The target was acyl carrier protein, and the binder was a nanobody, numbered sequentially along its chain.

Target sequence: MNDSNLLAEITSIVRQAGRIPNQLVVTAESRMVEDLNIDSLDLVNVVLKVQDHFDVVIDDEDMPNLRRVSDLAAFVAERRGSAAA

Starting nanobody sequence: QVQLQESGGGLVQAGGSLRLSCAASGHNFSILAVGWFRQAPGKEREFVGAISVLTGRTSYADSVKDRFTISRDNAKNTVYLEMNNLKPEDTAVYYCAAVGFFKPFGSSPGDYDYWGQGTQVTVSS

This is the structural model for those sequences.
């Protein structure tokens, strides 16, 4: 259930809140800081938007595991599975 | 690359207050946390406190708990250290330090990747 729809939604949030230039390609493997140049303020906003859109909580201790776009998607998928139980 | 610049240091009477600033600048950086450290002559750098830029959570060394407050202004990429009820033993060079979004942070200097040049705080009796 970590499907293409979830990844597409996450990618859209990262592009919008991260203010990614239109010509820059964003993939599941893209690292938000190193590849997409998202700065601290924008990354906070990406995190806040993901939390709000998917109704999940992301804490400081989660961040080391959330470097790539796909990591965000996997985190959300895991939390949806846990919440549904 | 990140540059950190402390400001606000100086000479203050015991019992007084001082506010330090740590301004972050540079390109292509994302900071999860800022820590404050201090170093008195002949001593190792000691942890003062830290704040998460993401959550705003703070932690403090026992020696400064209840006297020092760390706050943030994310829009200005600036973190503050408010020091109240200062004592002569607080005299030191104060450093701000930072760590990127995808690393844990703590109370050890080795947990931090970027360092400022330091600002002198001198508390007279």

All structures and binding effects reported here came from computation rather than measurement.

## Step 1: Phe101Leu

Phe101, in the binder's CDR3, lay against Ser40, Leu43 and Met63 of the target. With Phe101Leu, the predicted interaction was undermined. The variant could not be placed with confidence, so its contacts were unknown. Leucine is hydrophobic too, but may have been a poor substitute for the broad aromatic ring. The starting design remained the template, the best design so far.

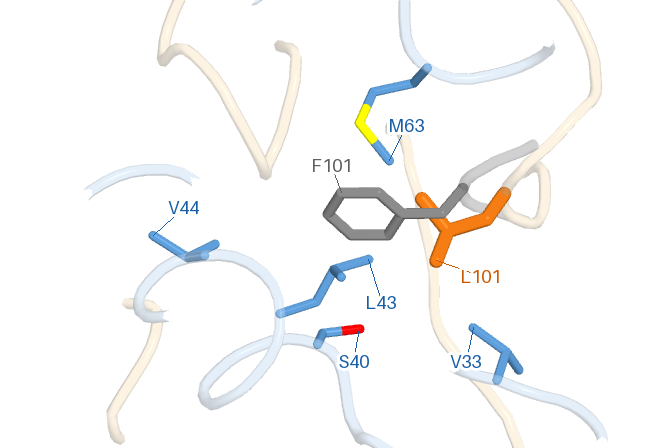
Phe101Leu near target Ser40, Leu43 and Met63, with the old side chain gray, the new one orange and target residues blue. Throughout, dashed lines are the polar contacts of just the one model drawn; the text goes by what most predictions agree on, which may be fewer bonds.

## Step 2: Ser30Ile

Ser30, in CDR1, touched the target's Val33 and hydrogen-bonded to its backbone at Ile38 and Ser40. For Ser30Ile, the predicted outcome was a loss of affinity. Isoleucine met target Val33, Asp39 and Ser40 without those hydrogen bonds, and the binder's Phe101 lost contact with Ser40. A branched side chain was probably too bulky so close to the target backbone.

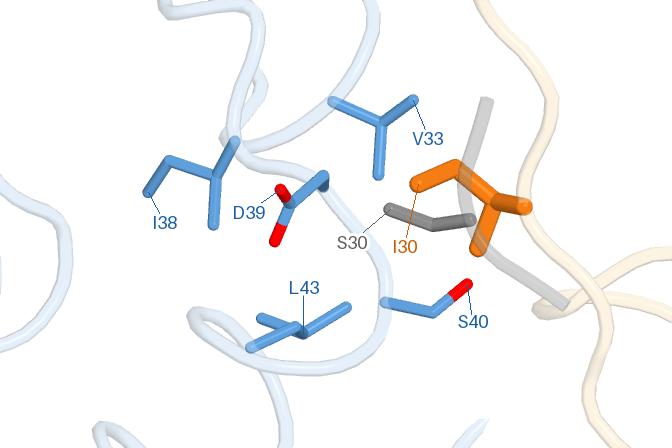
Ser30Ile beside target Val33, Ile38, Asp39 and Ser40.

## Step 3: Phe105Lys

Phe105, in CDR3, rested against the target's Asp60. Here Phe105Lys lowered predicted binding, and no reliable pose emerged. Although lysine could in principle pair with aspartate, the result suggested that the ring's packing, or its support of the loop, was worth more than a complementary charge.

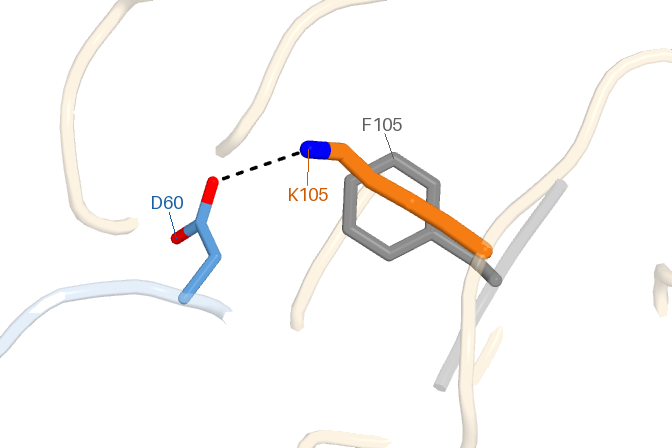
Phe105Lys beside target Asp60.

## Step 4: Ile31Leu

Ile31, in CDR1, formed a hydrogen bond from its backbone to the target's Ser40. According to the model, Ile31Leu likely diminished binding. That bond survived, but the binder's neighbouring Ser30 lost its bond to the backbone of target Ile38. Moving the side chain's branch point may have shifted the loop.

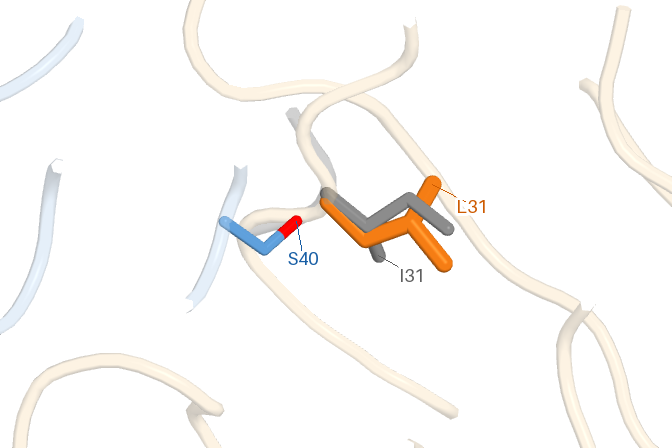
Ile31Leu beside target Ser40.

## Step 5: Asn28Thr

Asn28, in CDR1, only grazed the target's Asn37. Asn28Thr undermined the predicted interaction. Threonine made no persistent contact with the target. Its shorter reach or different backbone preferences may have mattered, although so faint an original contact explained little.

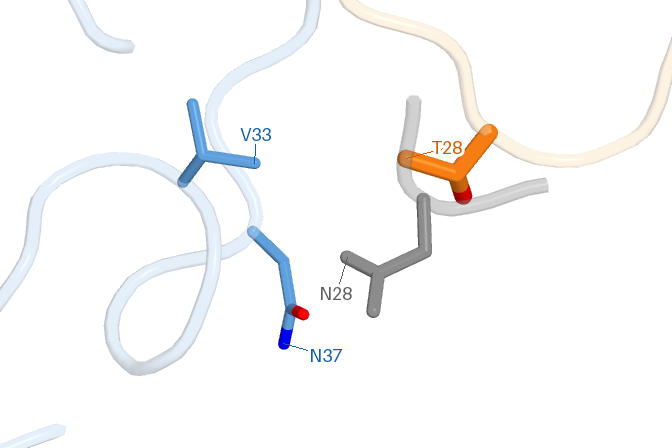
Asn28Thr near target Val33 and Asn37.

## Step 6: Phe101Arg

Phe101Arg replaced the CDR3 ring that lay against target Ser40, Leu43 and Met63. The predicted outcome was a large loss of affinity, with no trustworthy placement of the binder. Arginine would have brought a charge against leucine and methionine, which offer nothing to compensate for the water it must shed.

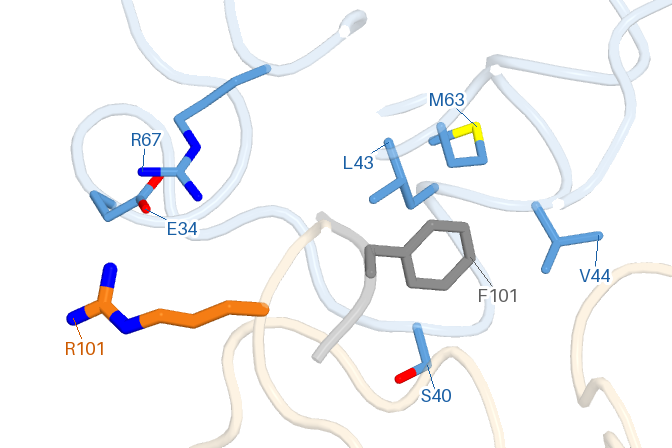
Phe101Arg, laid onto the earlier design's pose, near target Ser40, Leu43, Met63 and Arg67.

## Step 7: Phe102Arg

Phe102, in CDR3, nestled among the target's Val33, Leu43, Met63, Leu66 and Arg67. Here Phe102Arg lowered predicted binding, and the pose was uncertain. These mostly nonpolar surroundings presumably suited a ring better than a charged group, and target Arg67 may also have repelled the incoming arginine.

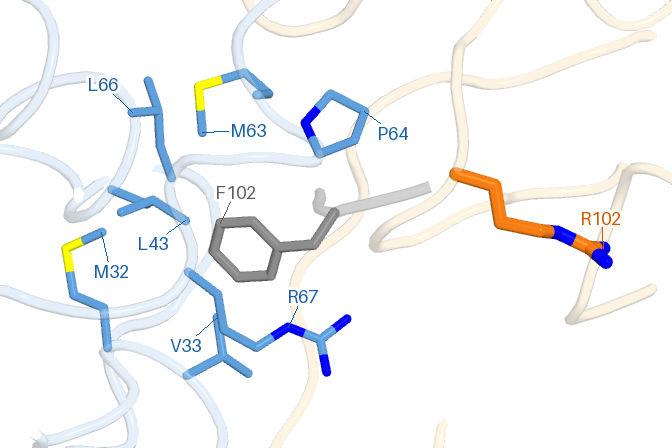
Phe102Arg, laid onto the earlier design's pose, among target Val33, Leu43, Met63, Leu66 and Arg67.

## Step 8: Leu54Thr

Leu54, in CDR2, covered the target's Val44, Val47 and Met63. The model indicated that Leu54Thr likely diminished binding by a large margin. No dependable pose was found. Threonine, shorter and more polar, probably left this hydrophobic surface poorly covered.

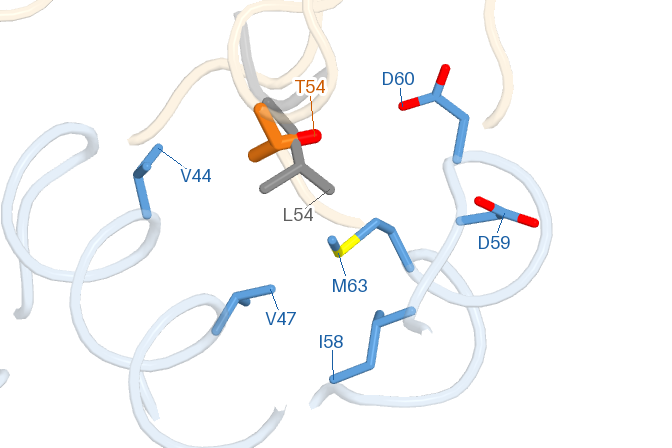
Leu54Thr near target Val44, Val47 and Met63.

## Step 9: Ser30Ala

Ser30Ala removed the CDR1 hydroxyl from a residue that touched target Val33 and bonded to the backbone at Ile38 and Ser40. As a result, the predicted interaction was reinforced. Alanine sat against target Val33 and Ser40 without the hydrogen bonds. Since isoleucine had also given up those bonds and fared worse, small size seemed to matter more here than hydrogen bonding. The variant became the template.

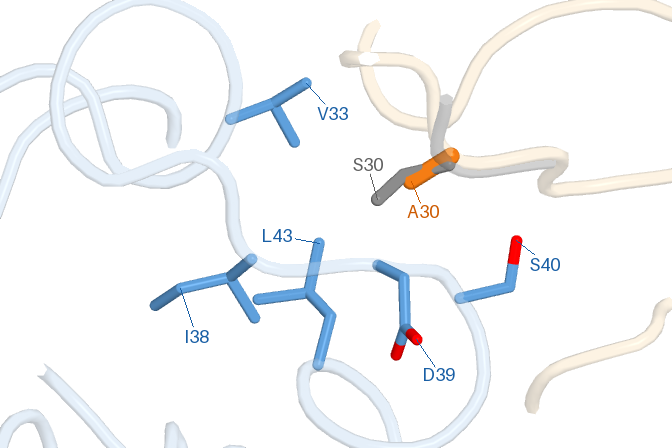
Ser30Ala beside target Val33, Ile38 and Ser40.

## Step 10: Phe101Val

In the new template, which carried Ala30, the binder's Phe101 still met target Ser40, Leu43 and Met63. For Phe101Val, the predicted outcome was a loss of affinity. Valine reached only Leu43. The binder's Phe102 lost target Leu43 and picked up Pro64, while its Leu32 gained target Asp60. The interface apparently rearranged around the smaller residue without making up for the missing ring.

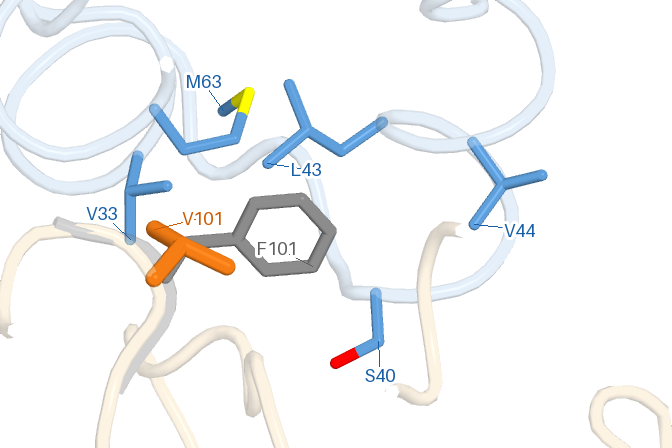
Phe101Val near target Ser40, Leu43 and Met63.

## Step 11: Asn28Tyr

The binder's Asn28 now brushed target Val33, Glu34 and Asn37. Here Asn28Tyr lowered predicted binding. Tyrosine settled against Asn37, so the contacts alone did not account for the loss. Together with the threonine result, this hinted that asparagine suited the local loop shape or the polar edge of the site.

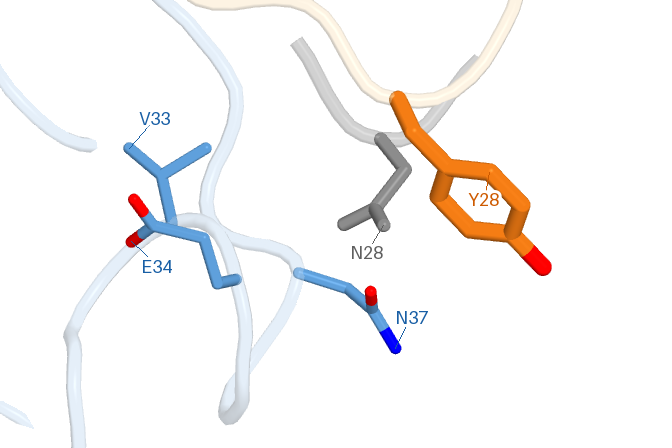
Asn28Tyr near target Val33, Glu34 and Asn37.

## Step 12: Phe101Ser

Phe101Ser put a small polar residue in place of the CDR3 ring lying against target Ser40, Leu43 and Met63. By the model's account, it likely diminished binding. Serine kept none of those contacts and merely skimmed target Val33, presumably lacking both the reach and the nonpolar surface required.

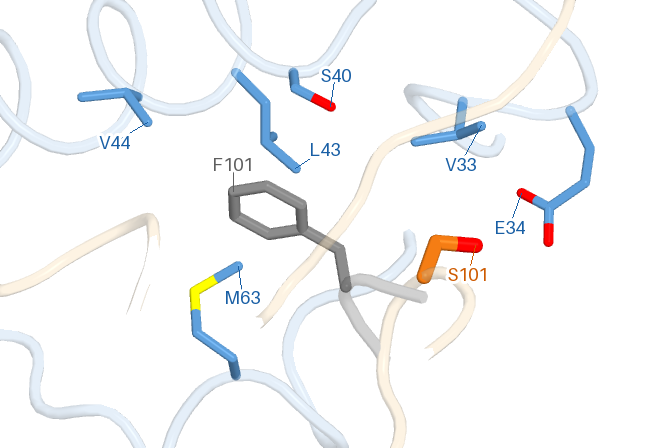
Phe101Ser near target Val33, Ser40, Leu43 and Met63.

## Step 13: Phe101Gln

Phe101Gln offered a longer, neutral side chain at the same position facing target Ser40, Leu43 and Met63. With this substitution, the predicted interaction was undermined. Glutamine leaned on target Val33 instead. Length alone was apparently insufficient, since a polar amide is a poor partner for leucine and methionine.

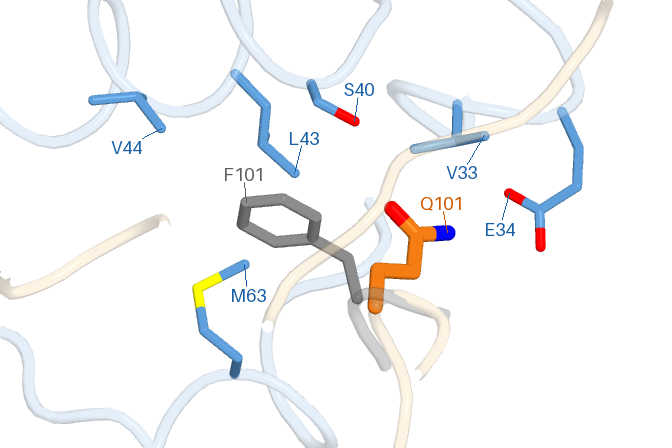
Phe101Gln near target Val33, Ser40, Leu43 and Met63.

## Step 14: Leu54Tyr

Leu54Tyr introduced an aromatic ring into CDR2, where leucine touched target Val44, Val47 and Met63. The predicted outcome was a gain of affinity. Tyrosine kept those contacts, extended to target Leu48, Ile58 and Asp59, and hydrogen-bonded to Gln51 and the backbone of Ile58. Elsewhere, the binder's Asn28 gained a hydrogen bond to target Asn37, its Phe101 exchanged target Ser40 for Val44, and its Phe102 reached target Met32.

The ring probably filled a hydrophobic groove more completely while the hydroxyl found polar partners, consistent with the poor showing of the short threonine. This variant, carrying Ser30Ala/Leu54Tyr, became the template.

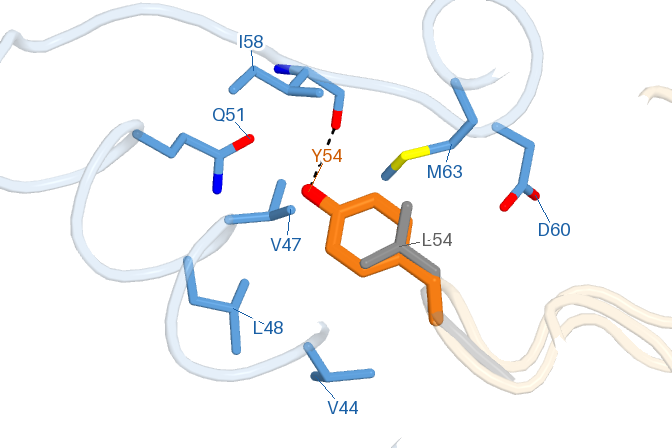
Leu54Tyr among target Val44, Val47, Leu48, Gln51, Ile58 and Met63.

## Step 15: Tyr54Phe

Tyr54Phe removed only the hydroxyl from the CDR2 residue that filled the groove and bonded to target Gln51 and the Ile58 backbone. Here the substitution lowered predicted binding. Phenylalanine preserved the ring's packing but formed neither hydrogen bond. The binder's Asn28 also lost a bond to target Asn37, and its Phe102 lost target Met63. The comparison suggested that tyrosine's hydroxyl contributed beyond the ring itself, perhaps by steadying the whole pose.

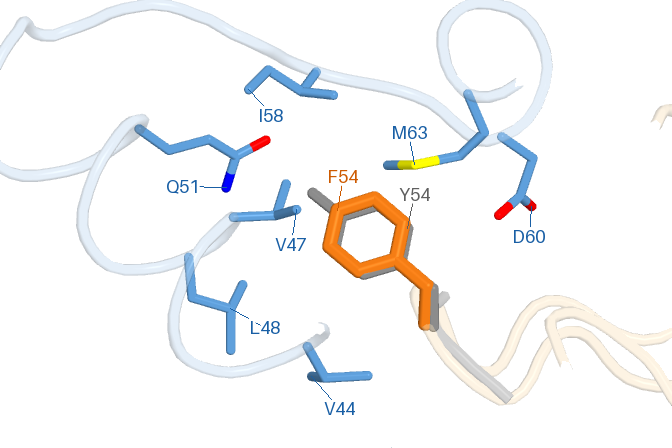
Tyr54Phe near target Val44, Val47, Gln51, Ile58 and Met63.

## Step 16: Arg57His

Arg57, in CDR2, formed salt bridges with the target's Asp59 and Asp60. According to the model, Arg57His likely had no appreciable effect on binding. Histidine made only glancing contact with Asp60, and the binder's Asn28 lost its backbone hydrogen bond to target Asn37. The salt bridges may have contributed little because water competes well for exposed charges. The template kept arginine.

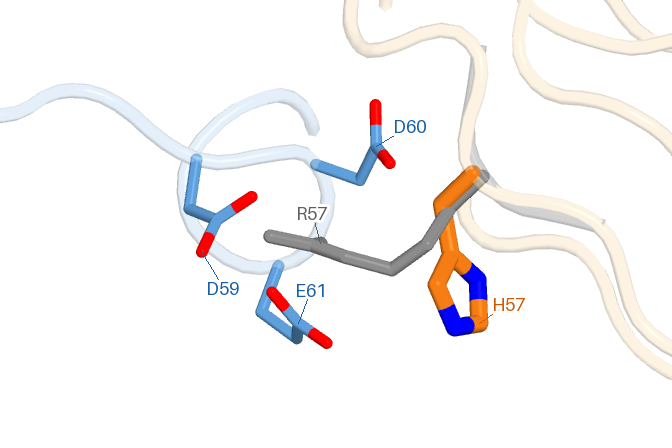
Arg57His near target Asp59, Asp60 and Glu61.

## Step 17: Val53Leu

Val53, in CDR2, lay just within reach of the target's Val44. Val53Leu left the predicted interaction essentially undisturbed. Leucine's contact with Val44 was equally faint. The binder's Ala30 gained contact with target Val33, while its Asn28 lost the backbone bond to target Asn37. Position 53 seemed too peripheral for a little extra bulk to matter, and valine was retained.

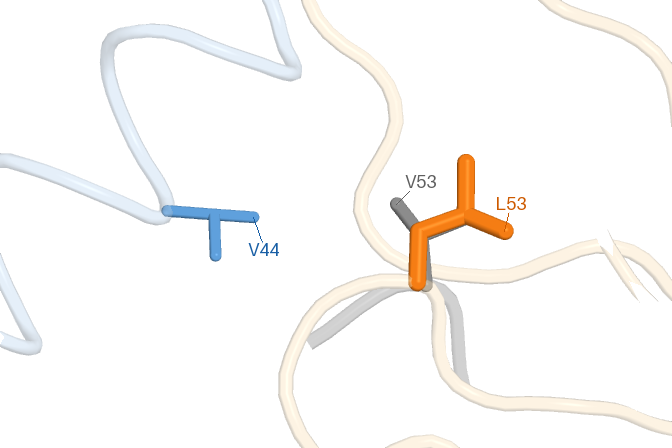
Val53Leu beside target Val44.

## Step 18: Phe101Leu

Phe101Leu was tested again, now in the template containing Ala30 and Tyr54, where the CDR3 ring touched target Leu43, Val44 and Met63. The predicted outcome was a large loss of affinity. Leucine retained Leu43 and Met63 but not Val44. The binder's Tyr54 lost target Leu48, its Ala30 exchanged target Asp39 for Val33, and its Asn28 lost the backbone bond to target Asn37. These scattered changes suggested that the phenylalanine helped seat the neighbouring loops as well as covering its own patch.

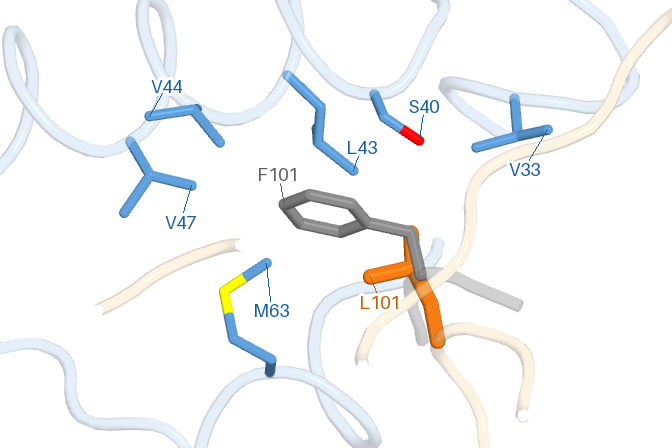
Phe101Leu near target Leu43, Val44 and Met63.

## The resulting design

The best design overall was the template established in step 14, carrying Ser30Ala/Leu54Tyr. Its predicted binding was far better than that of the starting nanobody, although the modelled interface was only moderately confident.

Final nanobody sequence: QVQLQESGGGLVQAGGSLRLSCAASGHNFAILAVGWFRQAPGKEREFVGAISVYTGRTSYADSVKDRFTISRDNAKNTVYLEMNNLKPEDTAVYYCAAVGFFKPFGSSPGDYDYWGQGTQVTVSS

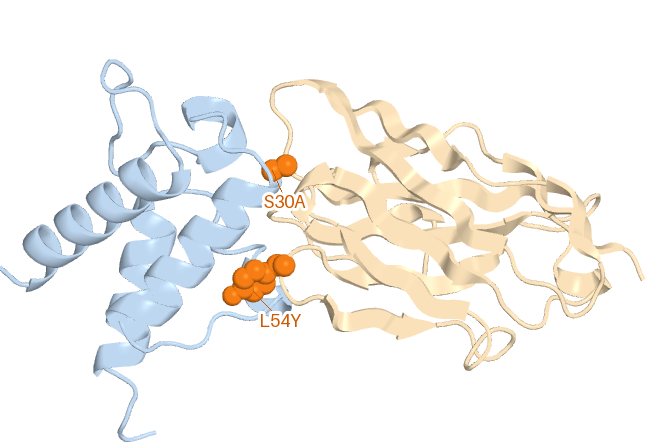
The final complex, with the target pale blue, the binder pale orange and the side chains changed by Ser30Ala/Leu54Tyr as orange spheres.

Taken together, the predictions favored aromatic side chains at binder positions 54, 101 and 102, all contacting the hydrophobic surface around target Met63. Position 54 preferred tyrosine, whose ring covered target Val44, Val47 and Leu48 and whose hydroxyl appeared to supply the bonds to Gln51 and the Ile58 backbone. Position 101 preferred phenylalanine, against target Leu43, Val44 and Met63, over every replacement tried. Phenylalanine was also favored at 102, beside target Val33 and Leu66, and at 105, beside target Asp60, though each was compared only with a positively charged residue.

In the binder's CDR1, the predictions favored a small alanine at 30, close to target Ser40, and the original Asn28 and Ile31. In CDR2, positions 53 and 57 tolerated the substitutions tested, while Ser52 and Thr55 hydrogen-bonded to target Asp60 but were never varied. The predictions argued against branched bulk at binder position 30, a short polar residue at 54, smaller or polar residues at 101, and positive charge in place of the CDR3 rings, even beside an acidic target residue.